# Substitutions in a nanobody against a STAS domain protein

Target, a STAS domain-containing protein from an Anaerolineae bacterium: MAAPLNITVSEEQGQVPITVFHVAGDIDGSSYETLRTEAASAYEAGMRYLLLDLAKVKYMSSAGLRALHNIFDMLNADISAEEQKKVARGILDGSYKSPYLKLLNPTRDVQRTLSTAGFDMFLEIHNKAKAAINSFTQP

Starting binder, a nanobody of 114 residues: QVQLVESGGGLVQAEGSLRLSCLVSGDVSSILFMGWYRQAPGKQREFVARIFASGSTRYADSVRGRFTISKDNSKKTLYLQMGSLQPEDTAVYYCRLNAFYVYWGQGTQVTVSS

Backbone model:
């Protein structure tokens, strides 16, 4: 029986309001739904900017990566025409990073998983909470 | 394999009504939300309406009060009831399903004549 994933939610005010998920436990085939549904509930309630604190996540599986991609897709579901132009230009010149979803303090093993799957190519990964919070700006 | 098939589009006069349907075929688990988007000629695709697993709904400001999203789980069908239609609502309407994967339908044309 797999241990449950624990998610503690906090709110930070940077240039925009930021929701922070403090995730503890493995993100795998038995737990990825917990992460997906917590993010969807927050999005339903108005969340637009999400910081995932991964400091207490020792392992992330392919199911976990897919959940992360689901959250990325969800946060891009409503982008404006102006935002779409910025994304398209960033994709064309290779400089795109999500302004809505950012990662904080992944463990060494999780960092490797993210990099092998290419997630660090379009998600910012931060190692200091204040810097991460300050990095969120309106696109 | 999951497919979304939209239907119910067509030509309608201004102030008229249409109901769009989106049939979900195949096994879909872990649905987070479903929605409708539209793309008018020469414009980018835009959000129209969304329904969450909880039953909560959200609408673009341009359609609030005129359109109603709903679902029938027994028929695996998402609906968009469109009322008080205006020429500006002319577009291809797409169904989207956010589940373990994101699925899009191929679209149905809605044309509103004045």
């Amino acid at each position: 029986m797999a241990a449950p994933l624990n998610i503690t939610v906090s709110e930070e005010q940077g240039q925009v309001p930021i929701t922070v998920f403090h995730v503890a436990g493995d993100i795998d085939g038995s737990s990825y739904e917990t992460l997906r549904t917590e993010a969807a509930s927050a999005y339903e309630a108005g969340m637009r900017y999400l910081l995932l604190d991964l400091a207490k996540v020792k392992y992330m599986s392919s199911a976990g990566l897919r959940a992360l991609h689901n959250i990325f897709d969800m946060l891009n579901a409503d982008i404006s025409a102006e935002e779409q132009k910025k994304v398209a230009r960033g994709i064309l010149d290779g400089s795109y990073k999500s302004p809505y979803l950012k990662l904080l303090n992944p463990t060494r093993d999780v960092q490797r998983t993210l990099s092998t799957a290419g997630f660090d190519m379009f998600l910012e990964i931060h190692n200091k909470a204040k810097a991460a919070i300050n990095s969120f700006t309106q696109p | 394999q999951v497919q979304l098939v939209e239907s119910g589009g067509g030509l309608v006069q201004a102030e008229g009504s249409l109901r769009l349907s989106c049939l979900v075929s195949g096994d879909v688990s872990s649905i987070l939300f479903m929605g409708w988007y539209r793309q008018a000629p020469g414009k980018q695709r835009e959000f129209v309406a969304r329904i969450f697993a909880s039953g909560s709904t959200r609408y673009a400001d341009s359609v609030r009060g005129r359109f109603t999203i709903s679902k029938d789980n027994s028929k695996k069908t998402l609906y968009l009831q469109m009322g008080s239609l205006q020429p500006e609502d002319t577009a291809v309407y797409y169904c989207r399903l956010n589940a373990f994967y994101v699925y899009w339908g191929q679209g149905t044309q809605v044309t509103v004549s004045s």

The site was a mostly helical surface of the target. The binder's CDR1 and CDR2 loops lay toward target Glu33, Arg36, Tyr43, Glu44, Met74 and Asp78, while CDR3 reached Tyr32, Arg36, Arg66, Asn70 and Asp73. Residues are numbered sequentially along each chain, not by an antibody scheme.

All structures and binding effects here were computed, and none was measured. Each step altered the best binder so far, called the parent sequence.

## 1. Ala99Trp

Once Ala99Trp was introduced, the binder was predicted to hold the target more loosely. Ala99, in CDR3, had hydrogen-bonded to target Arg36 through its backbone. Such a close approach may leave little room for an indole ring, although the variant gave no reliable pose in which to check this. The parent sequence was kept.

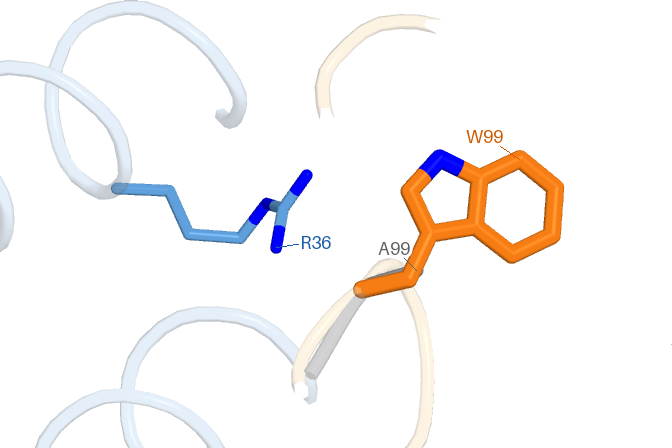
Ala99Trp beside target Arg36, with the old side chain gray, the new one orange and target residues blue. Each close-up shows one of several predicted models, with close polar atoms joined by dashes; the text counts only contacts that most of the models share.

## 2. Arg96His

With Arg96His in place, the binder underperformed the parent sequence in the prediction. Arg96, in CDR3, had donated a hydrogen bond to the backbone of target Asp73. Histidine is shorter and mostly neutral, so it may have lacked the reach or charge for this acidic spot. The variant's placement was uncertain, and arginine stayed.

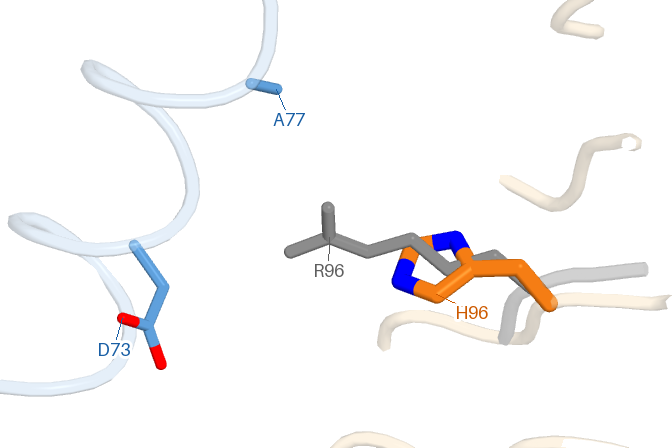
Arg96His with target Asp73 and Ala77.

## 3. Leu32Trp/Ala99Leu

The Leu32Trp/Ala99Leu variant was expected to bind less avidly than the parent sequence, and was dropped. Leu32, in CDR1, had packed against target Arg36, the residue that also met the backbone of Ala99. Enlarging both may have crowded this region, but no dependable pose emerged, and this step could not separate their effects.

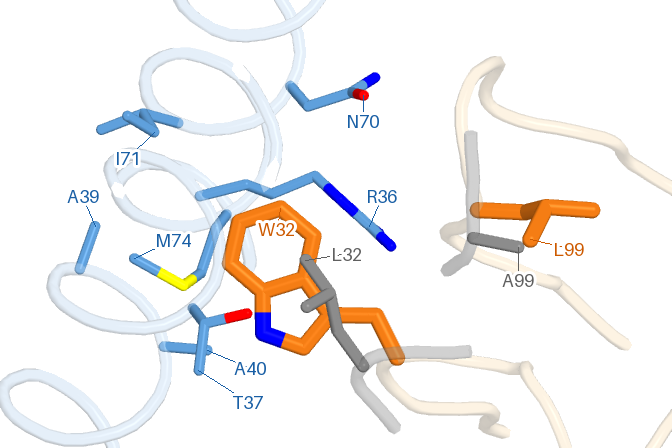
Leu32Trp/Ala99Leu amid target residues including Arg36, Ala40, Asn70 and Met74.

## 4. Arg50Ala/Phe52Ala

Under Arg50Ala/Phe52Ala, predicted binding was worse. In CDR2, Arg50 had formed a salt bridge with target Asp78 and had both hydrogen-bonded to and rested on Tyr43. Phe52 had lain against Tyr43 and Glu44. Alanines offer neither the charge nor the packing surface, a plausible cost that could not be divided between them. The variant had no trustworthy pose and was discarded.

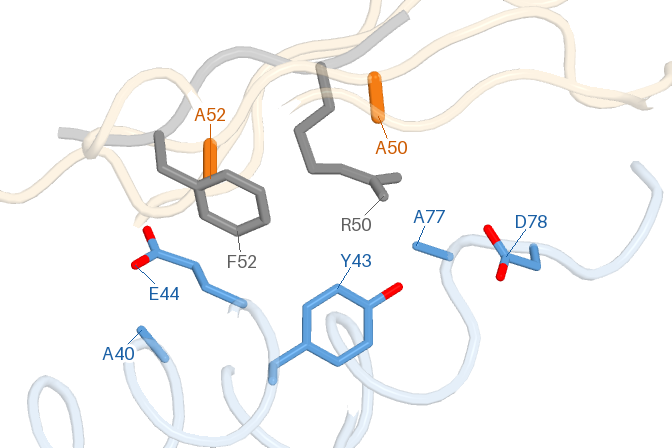
Arg50Ala/Phe52Ala near target Tyr43, Glu44 and Asp78.

## 5. Phe52Arg

Phe52Arg made the binder a weaker partner in the computation. An arginine might in principle have paired with target Glu44, but the variant could not be placed with confidence. The result suggested that nonpolar packing against Tyr43 and Glu44 suited this position better than a positive charge. The parent sequence stood.

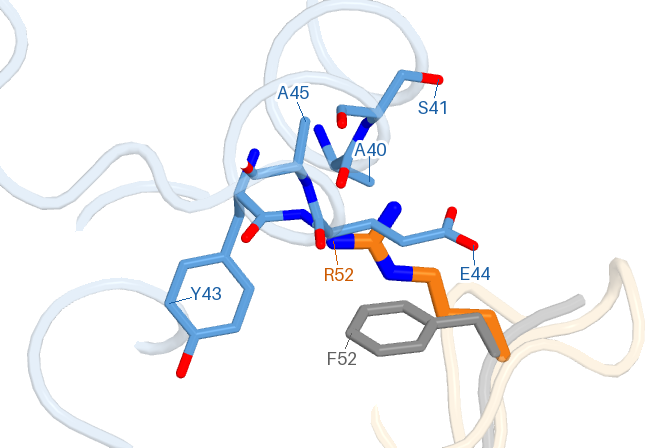
Phe52Arg laid onto the parent's pose, near target Ala40, Tyr43 and Glu44.

## 6. Arg50Phe/Arg58Gly

Once Arg50Phe/Arg58Gly was introduced, modelled binding became looser. Phenylalanine could not reproduce the salt bridge from Arg50 to target Asp78, and glycine removed the CDR2 side chain that had hydrogen-bonded to the backbone of target Glu44. Losing positive charge beside acidic residues was a reasonable explanation, though the pose was unresolved and neither change was tested alone. Both arginines were retained.

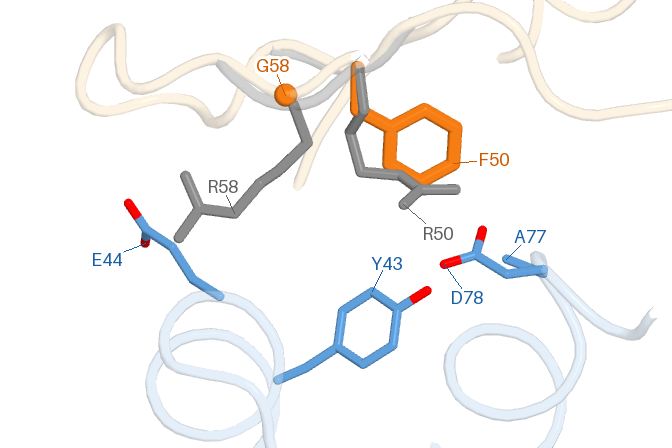
Arg50Phe/Arg58Gly laid onto the parent's pose, near target Tyr43, Glu44 and Asp78.

## 7. Phe100Ile

With Phe100Ile in place, the binder roughly matched the parent sequence in predicted binding. Phe100, in CDR3, had packed against target Tyr32 and Arg66, with a backbone hydrogen bond to Asn70. Another hydrophobic side chain was apparently tolerated, but without a firm pose its contacts remained unknown. The substitution was not carried forward.

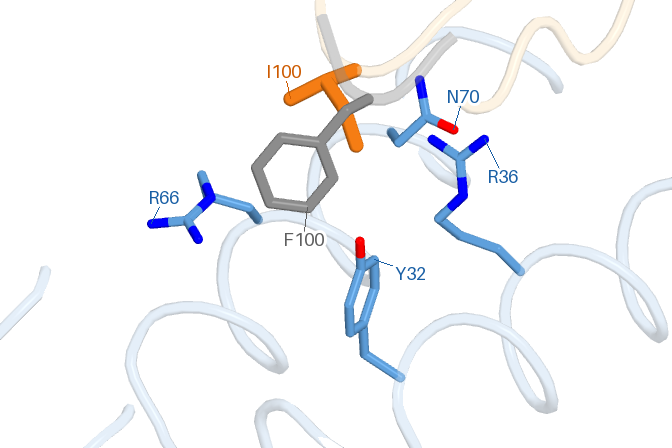
Phe100Ile among target Tyr32, Arg36, Arg66 and Asn70.

## 8. Ala99Leu

The Ala99Leu variant was predicted to bind less avidly than the parent sequence. This isolated one half of step 3 and showed that it was unfavorable even without Leu32Trp. Again there was no reliable pose. Since both leucine and tryptophan had fared poorly, the backbone's approach to target Arg36 probably required a small residue, and alanine remained.

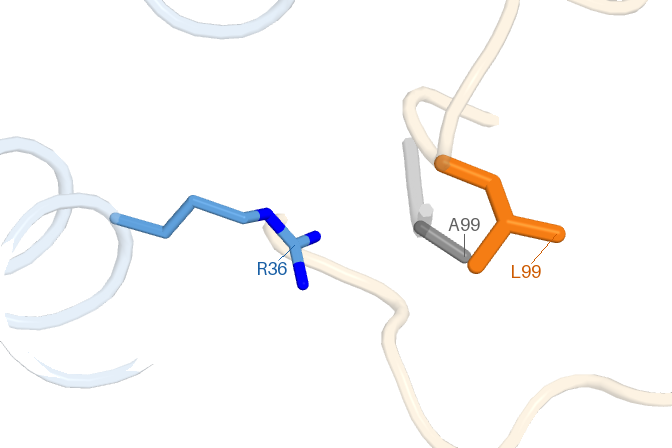
Ala99Leu beside target Arg36.

## 9. Arg96Ile

Under Arg96Ile, computed binding was worse, and the parent sequence was kept. The isoleucine side chain cannot donate the hydrogen bond that arginine had made to the backbone of target Asp73. Although the new pose was uncertain, this and the histidine result together pointed to a preference for a long, positively charged donor.

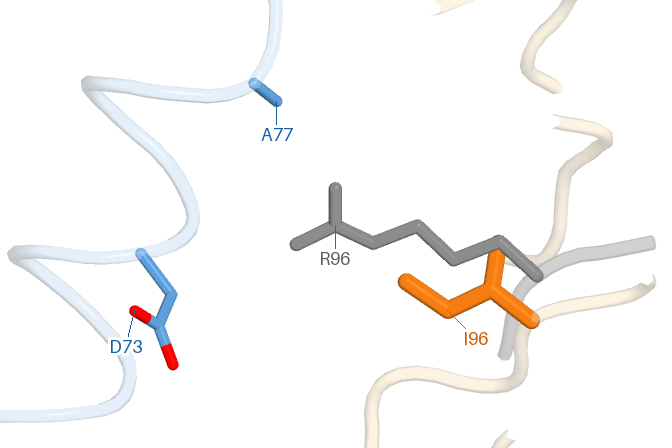
Arg96Ile with target Asp73 and Ala77.

## 10. Ser30Ala

Ser30Ala made the binder bind better in the prediction, and the variant became the parent sequence. Ser30, in CDR1, had hydrogen-bonded to target Glu33 through its side chain and to Arg36 through its backbone. Alanine kept only the backbone bond. The contacts did not explain the gain, though a hydrogen bond can be worth little when water competes for both partners.

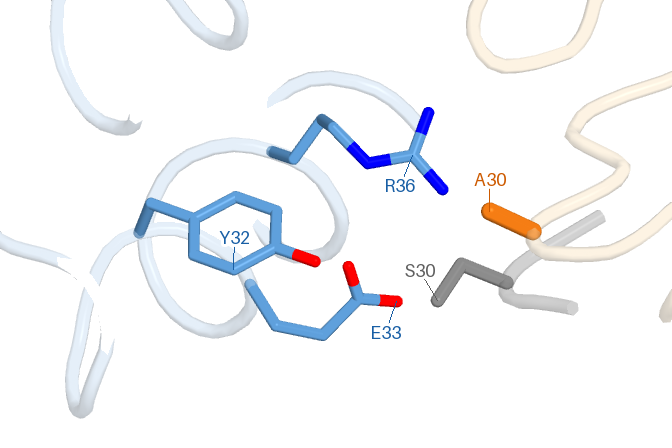
Ser30Ala near target Tyr32, Glu33 and Arg36.

## 11. Phe33Tyr/Val102Leu

Once Phe33Tyr/Val102Leu was introduced, the binder was predicted to grip the target more tightly, and both substitutions were carried forward. Phe33, in CDR1, had packed on target Tyr43, Met74 and Ala77. Tyrosine stayed against Met74 and added a hydrogen bond to Asp73. In CDR3, Val102 had touched Asp73, and the longer leucine also reached His69.

Elsewhere, binder Leu32 and Phe52 gained contact with target Ala40, while the hydrogen bonds from binder Tyr37 and Arg50 to target Ala77 and Tyr43, respectively, disappeared. Either the new hydroxyl or the wider packing could have helped, and neither substitution could be credited alone.

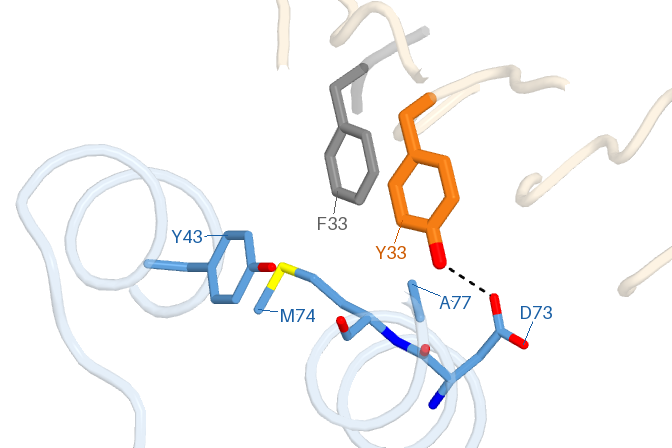
Phe33Tyr with target Tyr43, Asp73, Met74 and Ala77.

## 12. Leu102Asp

With Leu102Asp in place, the binder fell far below the parent sequence in predicted binding. Leu102 had rested on target His69 and Asp73. Aspartate would shrink that nonpolar surface and bring a negative charge close to Asp73, so repulsion was a likely contributor. No convincing pose was found, and leucine stayed.

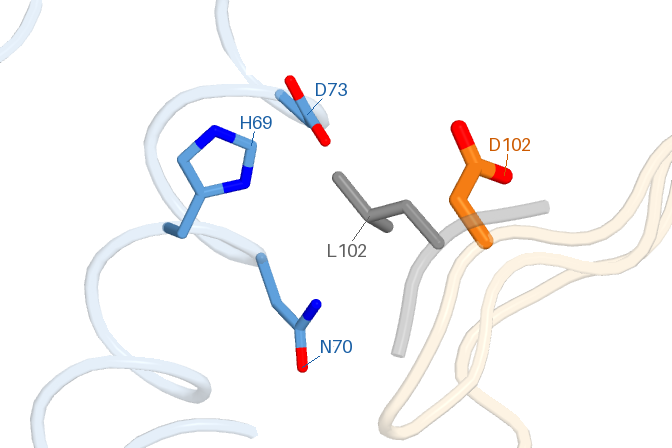
Leu102Asp near target His69, Asn70 and Asp73.

## 13. Phe100Tyr

The Phe100Tyr variant was expected to bind more avidly than the parent sequence, and replaced it. Both rings packed against target Tyr32, Ala63 and Arg66, and the added hydroxyl showed no hydrogen bond to the target. New bonds appeared elsewhere, from the backbone of binder Arg45 to target Gln84 and from binder Arg58 to target Tyr43. A small shift in pose may have helped, since the local contacts did not account for the gain.

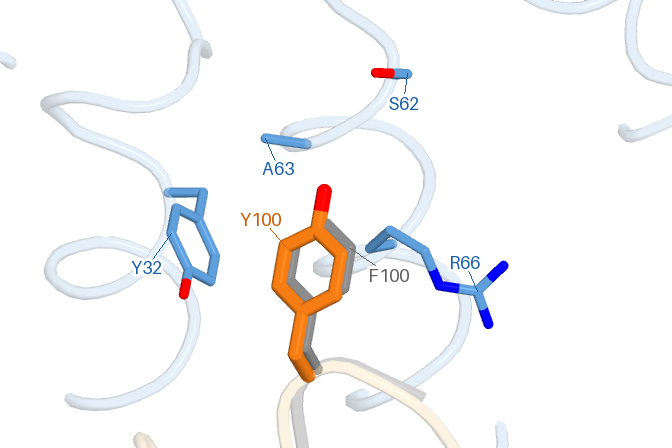
Phe100Tyr among target Tyr32, Ser62, Ala63 and Arg66.

## 14. Tyr33Leu

Under Tyr33Leu, modelled binding was far worse. In the parent's model, Tyr33 had packed on target Met74 and hydrogen-bonded to the Asp73 side chain and the backbones of Asp73 and Met74. Leucine packed on Tyr43 and Met74 but made none of those bonds.

Other contacts shifted, and even a gained salt bridge from binder Arg50 to target Asp78 did not compensate. The size of the loss suggested that tyrosine's ring and hydroxyl together anchored this part of the interface, and it was retained.

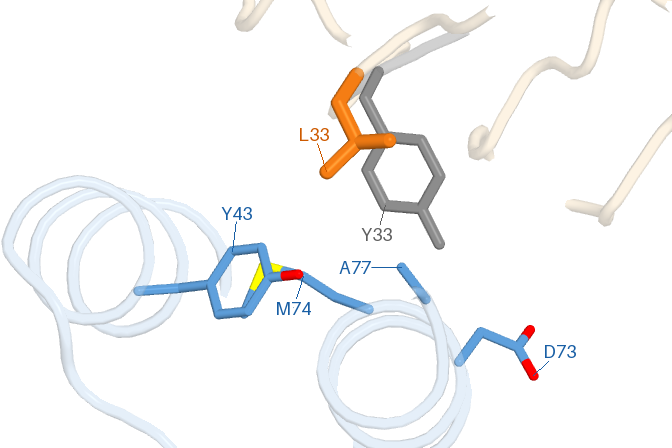
Tyr33Leu with target Tyr43, Asp73, Met74 and Ala77.

## 15. Phe52Leu

Phe52Leu made the binder a stronger partner in the computation, and it was carried forward. Phe52 had touched target Ala40, Tyr43, Glu44 and Met74, whereas leucine kept only Tyr43 and Glu44. Meanwhile, binder Leu32 moved from target Ala40 to Asn70, and binder Tyr33 gained packing on Asp73 and Ala77 while losing its bond to the Met74 backbone. Unlike arginine, leucine preserved a nonpolar contact, and its smaller size may have let neighboring residues settle.

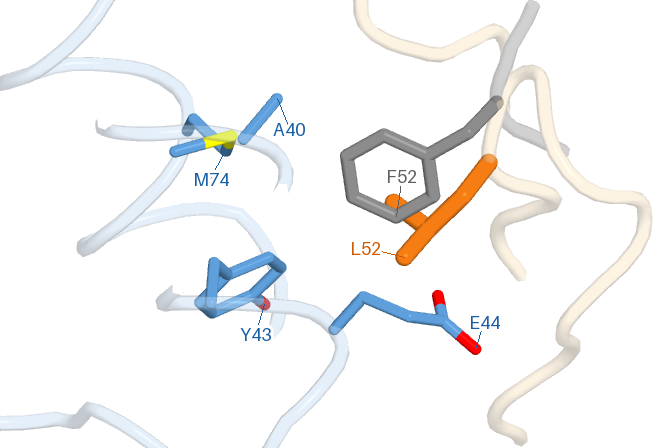
Phe52Leu near target Ala40, Tyr43, Glu44 and Met74.

## What the predictions favored

The best design carried Ser30Ala/Phe33Tyr/Phe52Leu/Phe100Tyr/Val102Leu. Its interface was modelled with confidence, and it was predicted to bind far better than the starting nanobody.

Final sequence: QVQLVESGGGLVQAEGSLRLSCLVSGDVSAILYMGWYRQAPGKQREFVARILASGSTRYADSVRGRFTISKDNSKKTLYLQMGSLQPEDTAVYYCRLNAYYLYWGQGTQVTVSS

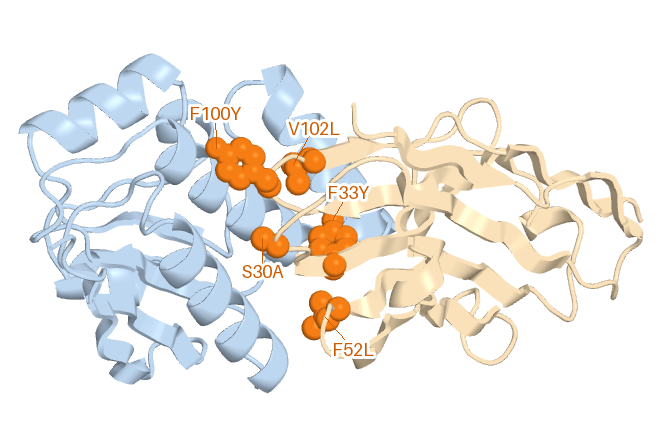
The whole final complex, with the target pale blue, the binder pale orange and the side chains that differ from the start as orange spheres.

The predictions favored a binder built around target Asp73 and Met74. In the final model, binder Tyr33 packed on both and hydrogen-bonded to Asp73, Arg96 formed a salt bridge with Asp73, and Leu102 lay over His69 and Asp73. Near target Arg36, they favored alanine at binder positions 30 and 99, where the backbone did the bonding. They also favored tyrosine at 100 against target Tyr32 and Arg66, and a medium-sized nonpolar residue at 52 against Tyr43 and Glu44. Binder Arg50 and Arg58, near target Tyr43 and Asp78, appeared worth keeping, though they were only changed in combinations.

The changes to avoid, by the same predictions, were bulk at binder position 99, a positive charge at 52, shorter or neutral replacements for Arg96 and, most strongly, leucine at 33 or a negative charge at 102.